The target is the UPF0310 protein Mflv_0785 from Mycolicibacterium gilvum.

Target sequence: MTNWINTVSRDHVERGVRGRFTQANHGKPHMLRKMARGDWIVFYSPKTEHPNGAPLQAFTAIGQVADDEPYQVEITGDFQPWRRNVDFLESVETPIRPLIDSLDFIEDKSRWGYKFRFGVFRIDDHDLDVIRSAMAVDLCA

Starting nanobody, numbered sequentially along the chain: EVQLVESGGGVVQPGGSLRLSCVASRIITSLSMYAWYRQTPGNQRDWLATILRFGRTHYADSVKGRFTVSRDNAKNTVYLQMNSLRPEDTALYYCRDLIDDYWGQGTLVTVSS

Here is the predicted structure of the unmutated complex.
């Protein structure tokens, strides 16, 4: 089981939550193919809207990959993005700044946003637990 | 208005224990989040421990196994239990509210023989 962050504006996250899906890398399948059913995926939103939203800098959704492989949809003739289905959990939108010091993937606190430029990346179990606890995901056994 | 008041600092011998308290002016609930930091002169504040929503806790490697963060919601208080103290634990200790991003004034811990 692998844990992922996907960097997506809040408006696109909200569409994904309603449709129970995610896209990555402007609709490309490359990173989605690396994801397995049951993998955790956390959504980080630098802005409220793409491309011209207000700064947000928050974790906006969290879920688990709910399918075995990517599938392609046609939005328009010119845009046929690849997707994964996601079972989203109830969560609270949570700013990243109070968490920066406790997150392992943030290696340089003065450049804390650097990793998000890669779009989609792996995080360890510690970082997942910090984020999903902060997002109020109830994991009572 | 949010206020945090740390207390419980003092002088202790190496190997000793102290419990720090941080009393919050706001009601602490299961959704509240707090952290402890410490600072020595001329250095940035170092993160030590975090208590997140539903009481989940995380620790810096330097204190893992020796320090325990907890809270008592009925008393609006966050605690840092510090055991097996070392001279390098000498510092000013701060409580931080992670939701409102607010700091207390600090409480001094001195570990010396």
């Amino acid at each position: 089981m692998t844990n992922w962050i996907n960097t997506v504006s809040r408006d696109h996250v909200e569409r994904g939550v309603r449709g129970r899906f995610t896209q990555a890398n402007h609709g490309k399948p490359h990173m989605l193919r690396k994801m397995a059913r049951g993998d955790w995926i956390v959504f980080y939103s630098p802005k409220t809207e793409h491309p011209n939203g207000a700064p947000l800098q928050a974790f906006t959704a969290i879920g688990q990959v709910a399918d075995d492989e990517p599938y392609q949809v046609e939005i328009t003739g010119d845009f046929q993005p690849w997707r994964r289905n996601v079972d989203f959990l109830e969560s609270v939108e949570t700013p990243i700044r109070p968490l920066i010091d406790s997150l392992d993937f943030i290696e340089d606190k003065s450049r804390w946003g650097y990793k998000f430029r890669f779009g989609v990346f792996r995080i360890d179990d510690h970082d997942l637990d910090v984020i999903r606890s902060a997002m109020a995901v109830d994991l009572c056994a | 208005e949010v206020q945090l008041v740390e207390s419980g600092g003092g002088v202790v011998q190496p190997g000793g224990s102290l419990r720090l308290s941080c009393v919050a002016s706001r009601i602490i609930t299961s959704l509240s989040m707090y952290a402890w930091y410490r600072q020595t002169p001329g250095n940035q504040r170092d993160w030590l421990a975090t208590i997140l929503r539903f009481g989940r806790t995380h620790y810096a490697d330097s204190v893992k196994g020796r320090f325990t963060v907890s809270r008592d919601n009925a008393k609006n208080t966050v605690y840092l239990q510090m055991n097996s103290l070392r001279p390098e634990d000498t510092a000013l200790y701060y409580c931080r509210d992670l939701i409102d991003d607010y700091w207390g004034q600090g409480t001094l811990v001195t570990v010396s023989s």

All structures and binding changes here were computed, not measured, and reflect how a structure prediction model rated each variant's interface.

## Round 1: R56E+L98I

Against the starting design, the first reference, R56E+L98I was predicted to be very harmful. Binder R56 in CDR2 had formed a salt bridge with target D129 and packed on S133, while binder L98 in CDR3 rested on target P98. The variant could not be placed with confidence. Glutamate would put like charges together at D129, but the two mutations could not be judged separately.

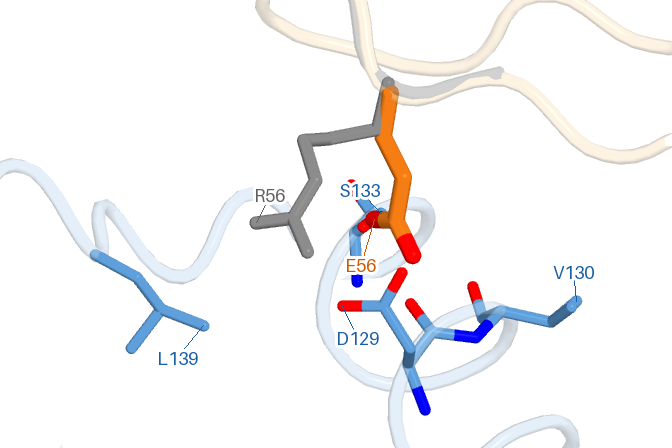
R56E laid onto the reference pose near D129 and S133, with the old side chain gray, the new one orange and target residues blue. Only one of the repeated predictions is pictured each time, with dashes for its possible hydrogen bonds; only those that persist from model to model count as bonds in the text.

## Round 2: L52V+L98K

Computed binding fell sharply with L52V+L98K. Binder L52 in CDR2 had lain against V130 and S133 on a target helix, and no reliable pose remained. Valine shortens that side chain, and lysine brings a charge to the nonpolar contact with target P98. Either could have contributed.

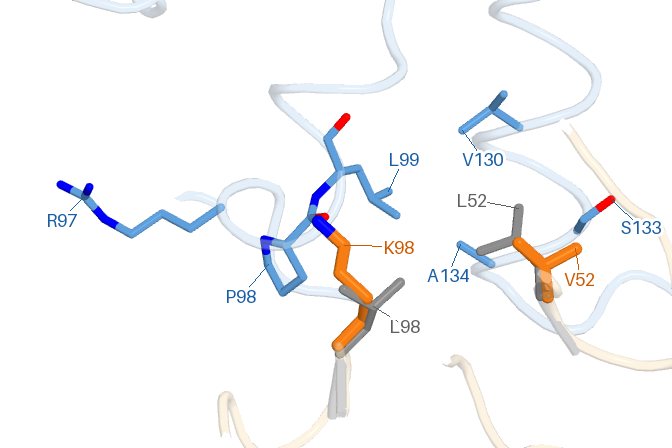
L52V+L98K laid onto the reference pose, with target P98, V130 and S133.

## Round 3: R53F+R96I

The predicted effect of R53F+R96I was strongly negative. Binder R53 in CDR2 had hydrogen-bonded to target T94 and the backbone of A134, and packed on A136. Binder R96 in CDR3 had made a salt bridge with target D101. Neither hydrophobic replacement can supply those polar interactions, which may explain why the model found no convincing complex.

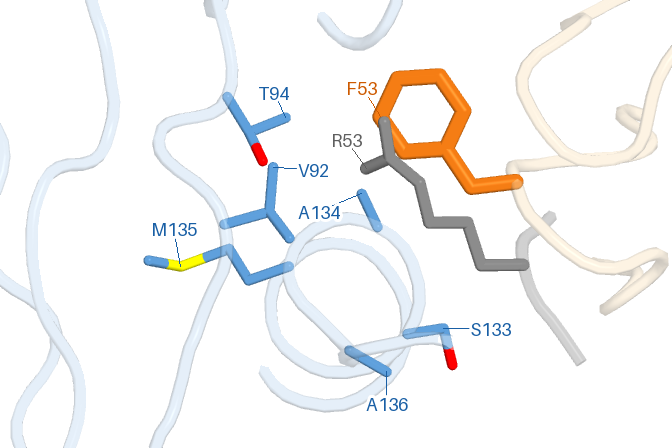
R53F with target T94, A134 and A136.

## Round 4: L52I

L52I alone was expected to hurt. Isoleucine kept the contact with target S133 but packed on A134 in place of V130, and binder H58 lost its hydrogen bond to target D129. Isoleucine is the same size as leucine but branches closer to the backbone, so the result suggested that shape mattered here as well as hydrophobicity.

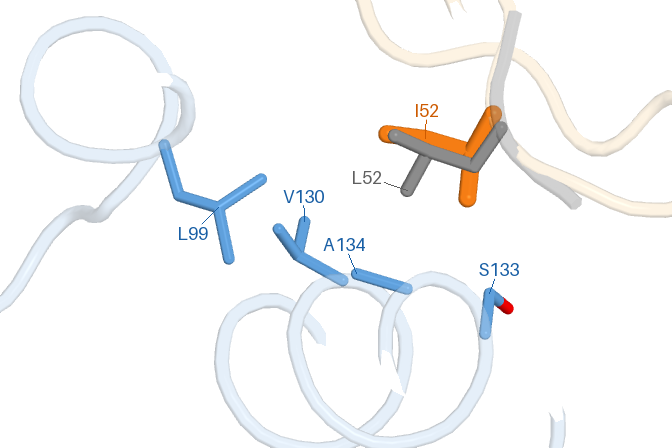
L52I with target V130, S133 and A134.

## Round 5: R53K+L98I

R53K+L98I was predicted to be highly harmful, and its pose was uncertain. Lysine keeps the charge of binder R53 but lacks the broad guanidinium group suited to bridging target T94 and the A134 backbone. Isoleucine also reshapes the side chain facing target P98. Since L98I appeared in round 1 too, the loss could not be assigned to lysine.

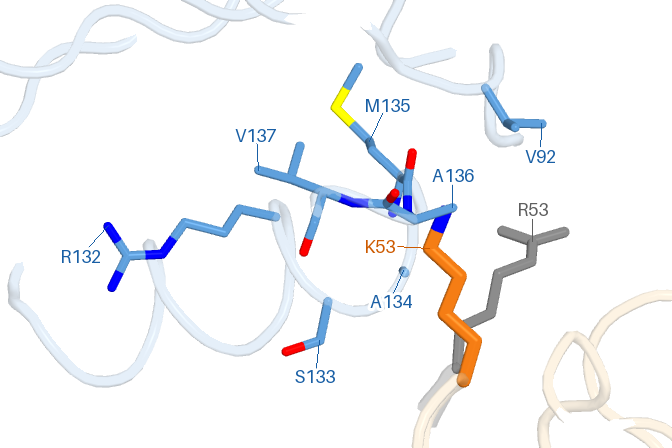
R53K laid onto the reference pose, with target V92, A134 and A136.

## Round 6: L31F+L52I

With L31F+L52I, computed binding went far down. Binder L31 in CDR1 had only grazed target A136, and the variant had no dependable pose. L52I alone had done less damage, so phenylalanine probably added to the harm, although such a faint original contact did not explain how.

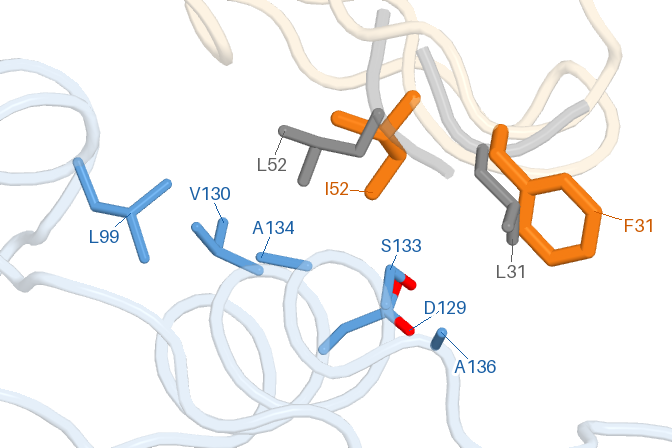
L31F+L52I with target V130, S133, A134 and A136.

## Round 7: R56H+L98F

R56H+L98F was expected to hurt badly. Histidine is shorter than arginine and mostly neutral, so it was unlikely to keep the salt bridge to target D129. Phenylalanine put a rigid ring where leucine had met target P98. With no trustworthy pose, the share of each remained unknown.

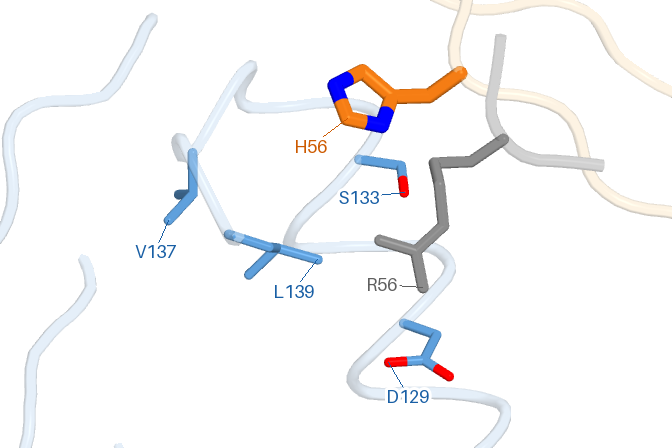
R56H with target D129 and S133.

## Round 8: L31Y+R53F

For L31Y+R53F, the predicted effect was large and negative, and the model did not settle on a complex. As in round 3, phenylalanine could not make the hydrogen bonds of binder R53 to target T94 and A134. That was a plausible cause, but tyrosine also added bulk at binder position 31, near target A136.

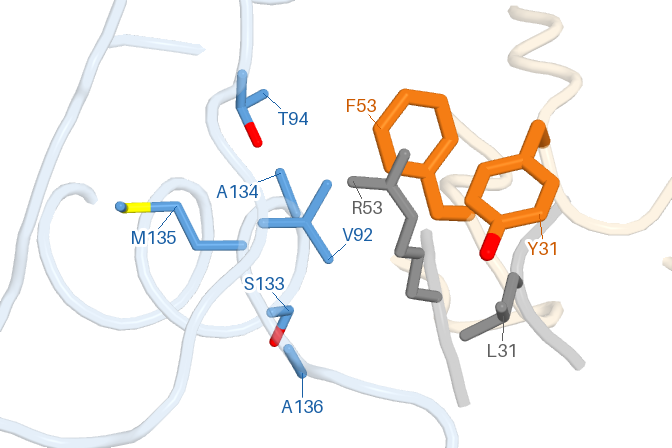
L31Y+R53F with target T94, A134 and A136.

## Round 9: L98G

L98G by itself sent computed binding steeply down and left no credible pose. Glycine removes the side chain that had covered target P98 and makes the CDR3 backbone more flexible. Either effect could have mattered. This single mutation showed the importance of binder L98, which the earlier pairs had only suggested.

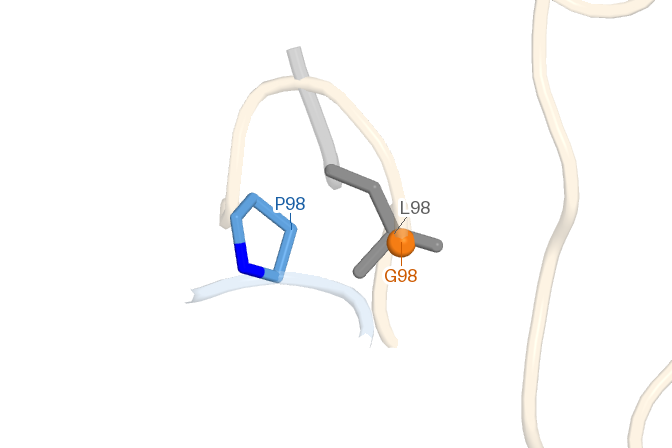
L98G with target P98.

## Round 10: L52K+H58F

L52K+H58F was predicted to be severely harmful. Binder H58 in CDR2 had packed on target H126, D129 and V130 and hydrogen-bonded to D129. Phenylalanine retains a ring but cannot make that bond, while lysine at binder position 52 brings a charge toward nonpolar target V130. The variant's placement was too uncertain to test either explanation.

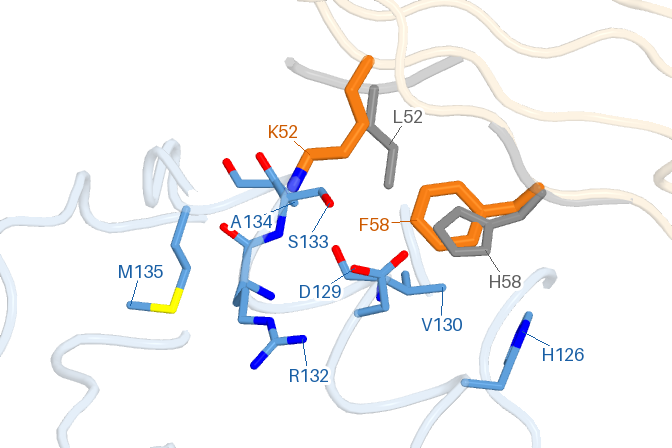
L52K+H58F laid onto the reference pose, with target H126, D129, V130 and S133.

## Round 11: R56L+T57I

The predicted effect of R56L+T57I was negative. Binder L56 packed on target D129 and S133 without a salt bridge, and position 57 made no lasting target contact before or after. Binder R53 gained a backbone hydrogen bond to target S133, but binder H58 lost its packing and hydrogen bond with D129. A hydrophobic side chain against that carboxylate may have been a poor match. The starting design remained the reference.

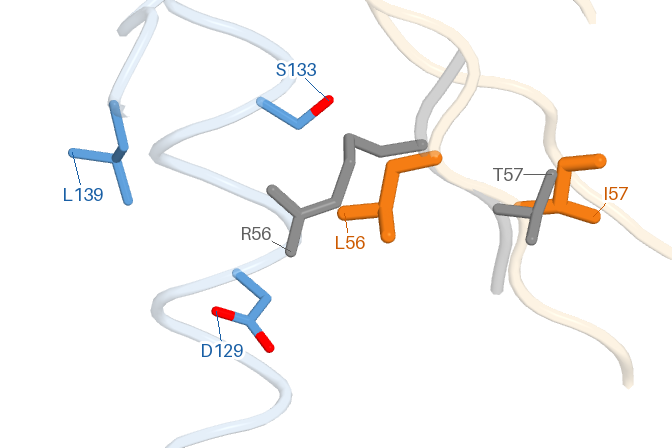
R56L+T57I with target D129 and S133.

## Round 12: R56Q

R56Q was predicted to be helpful and became the new reference. Glutamine only brushed target D129, and the pose shifted. Binder T50 in CDR2 now packed on and hydrogen-bonded to target S102, and binder M33 in CDR1 reached target S133. Meanwhile, binder F54 left target A136, and binder H58 let go of D129.

The salt bridge was therefore dispensable, and losing the H58 bond could not by itself explain rounds 4 and 11. A neutral, polar side chain may have let the nanobody settle toward S102.

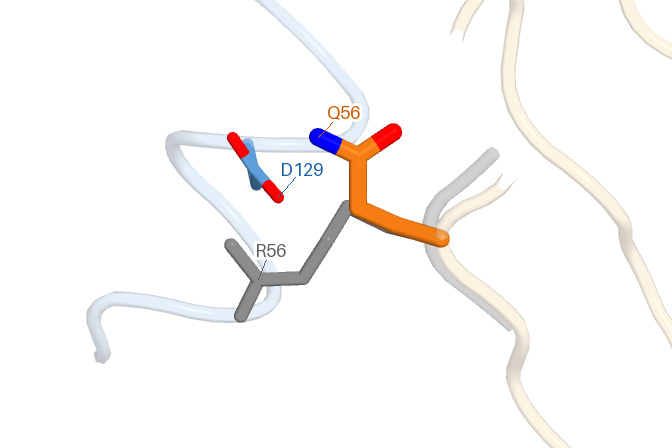
R56Q with target D129, the old binder laid onto the new pose.

## Round 13: T50N+H58Q

Computed binding rose greatly with T50N+H58Q, and both mutations joined R56Q in the reference. Binder N50 kept the hydrogen bond to target S102, though not threonine's packing. Binder H58 had been packing on and hydrogen-bonding to target H126. Q58 instead packed on H126, D129 and V130 and hydrogen-bonded to D129 and S133. Its flexible side chain and amide, which both donates and accepts hydrogen bonds, seemed to suit this partly polar helix face.

The pose shifted again. Binder W47, L52 and F54 gained packing on target H126, A134 and A136, respectively. Binder M33 and the R53 backbone bond lost target S133, and L52 left D129. Neither mutation was tested alone, so the gain belonged to the pair.

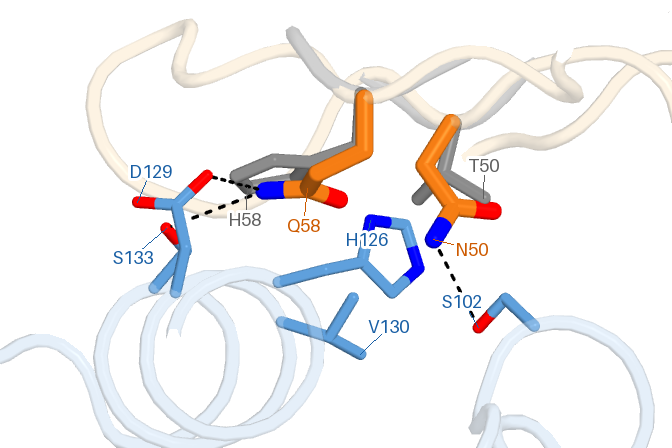
T50N+H58Q with target S102, H126, D129 and S133, the old binder laid onto the new pose.

## Round 14: N50L+L98V

N50L+L98V was expected to hurt greatly, and the reference stayed as it was. Leucine cannot make the hydrogen bond of binder N50 to target S102, and valine has less reach toward target P98. No well-defined pose emerged. The result fitted the earlier sensitivity of binder position 98, so it said little about position 50 alone.

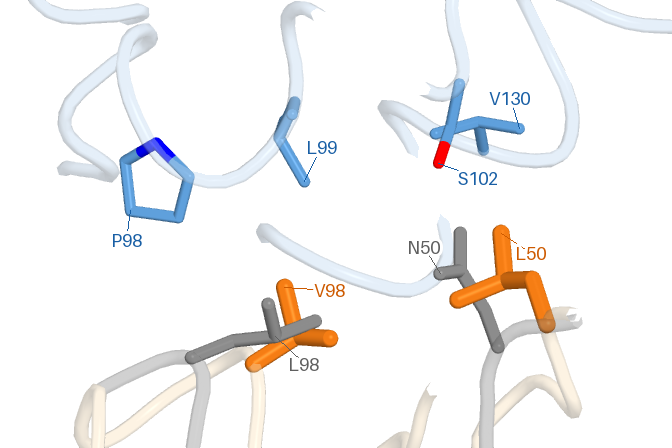
N50L+L98V with target P98 and S102.

## Round 15: F54L+Q56R

F54L+Q56R had a positive predicted effect and was carried into the reference. Binder L54 in CDR2 kept phenylalanine's packing on target A136 and added D138 in the same loop. Binder Q56 had been packing on target S133. The restored arginine kept that contact and regained the salt bridge to D129, although it lay near the like charge of target R132.

Round 12 had favored removing this same arginine. Its value may have depended on the neighbors, now including N50 and Q58, or L54 may have supplied the gain.

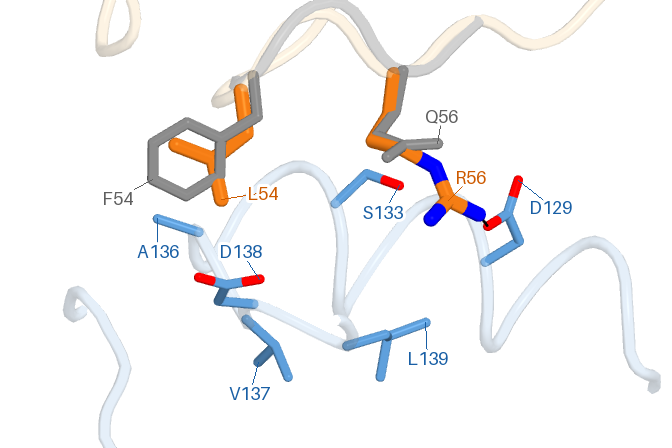
F54L+Q56R with target D129, S133, A136 and D138.

## Round 16: L52M+R96D

Computed binding dropped heavily with L52M+R96D, and no pose could be trusted. Binder L52 had by now been packing on target V130, S133 and A134, a fit that unbranched methionine might not reproduce. Aspartate at binder position 96 would turn the attraction to target D101 into repulsion. That charge reversal was a likely contributor, but was not isolated.

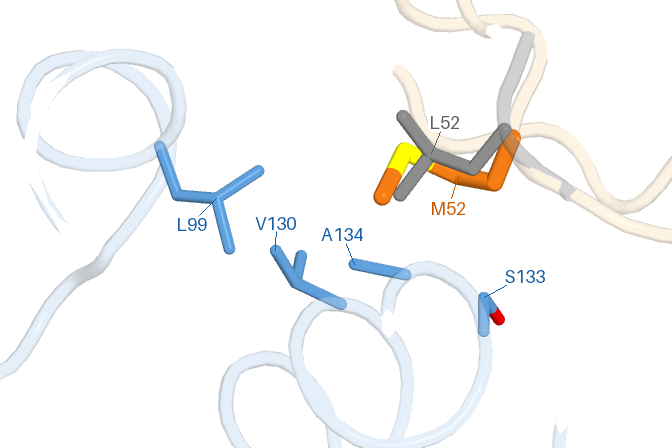
L52M laid onto the reference pose, with target V130, S133 and A134.

## Round 17: Y59R+R96Y

Y59R+R96Y was predicted to be very harmful. Binder Y59 in CDR2 had lightly touched target H126, and binder R96 had paired with target D101. The pose shifted, and neither new residue held a stable contact with the target. Losing the salt bridge was the more obvious explanation, consistent with rounds 3 and 16, though R59 may also have contributed.

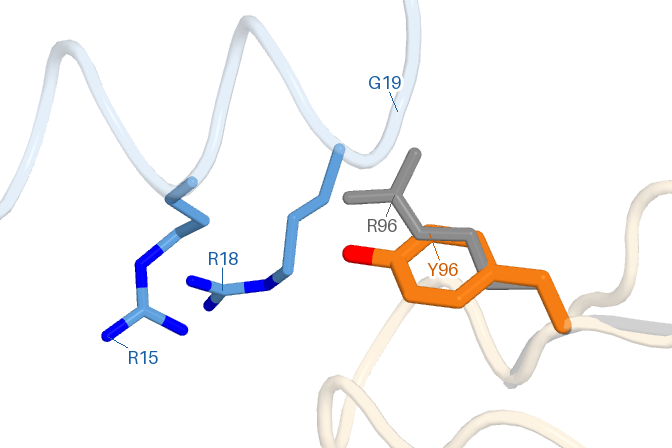
R96Y with target R15, R18 and G19, the old binder laid onto the new pose.

## What the predictions favor

The best design came from round 15 and carried T50N+F54L+H58Q, with position 56 back at arginine. Its computed binding was far above that of the starting design, and its interface was modelled with confidence.

Final nanobody sequence: EVQLVESGGGVVQPGGSLRLSCVASRIITSLSMYAWYRQTPGNQRDWLANILRLGRTQYADSVKGRFTVSRDNAKNTVYLQMNSLRPEDTALYYCRDLIDDYWGQGTLVTVSS

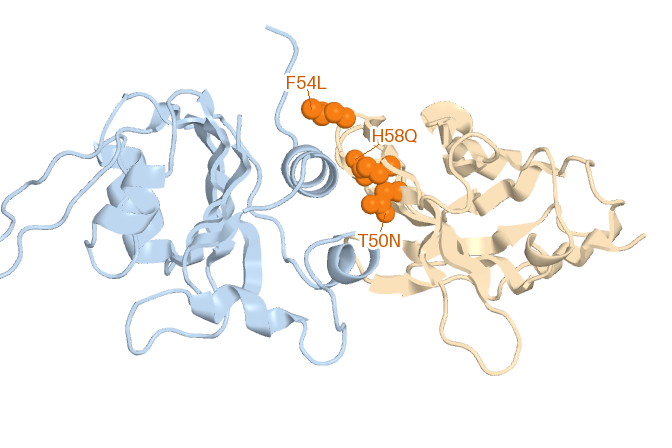
The final complex, with the target pale blue, the binder pale orange and side chains that differ from the start as orange spheres.

At the target helix bearing P98, D101 and S102, the predictions favor leucine at binder position 98 to cover the proline, arginine at 96 to pair with the aspartate, and a small polar residue such as N50 to bond to the serine. Binder framework residues Y37 and W47 also contacted D101, but were never varied, nor was binder M33 against target A134.

Along the target helix from H126 to A134, they favor leucine at binder position 52 for packing and, together with N50, glutamine at 58 for hydrogen bonds to D129 and S133. Binder position 56 accommodated glutamine or arginine, depending on context. At the neighboring target loops, they favor R53 for hydrogen bonds to T94 and the A134 backbone, with L54 against A136 and D138.

The predictions argue against removing the side chain of binder L98 or swapping L52 even for its isomer. Other replacements at those positions, loss of R53 or R96, aromatic residues at binder position 31, and acidic side chains facing target D101 or D129 also look best avoided, although that evidence came from paired mutations.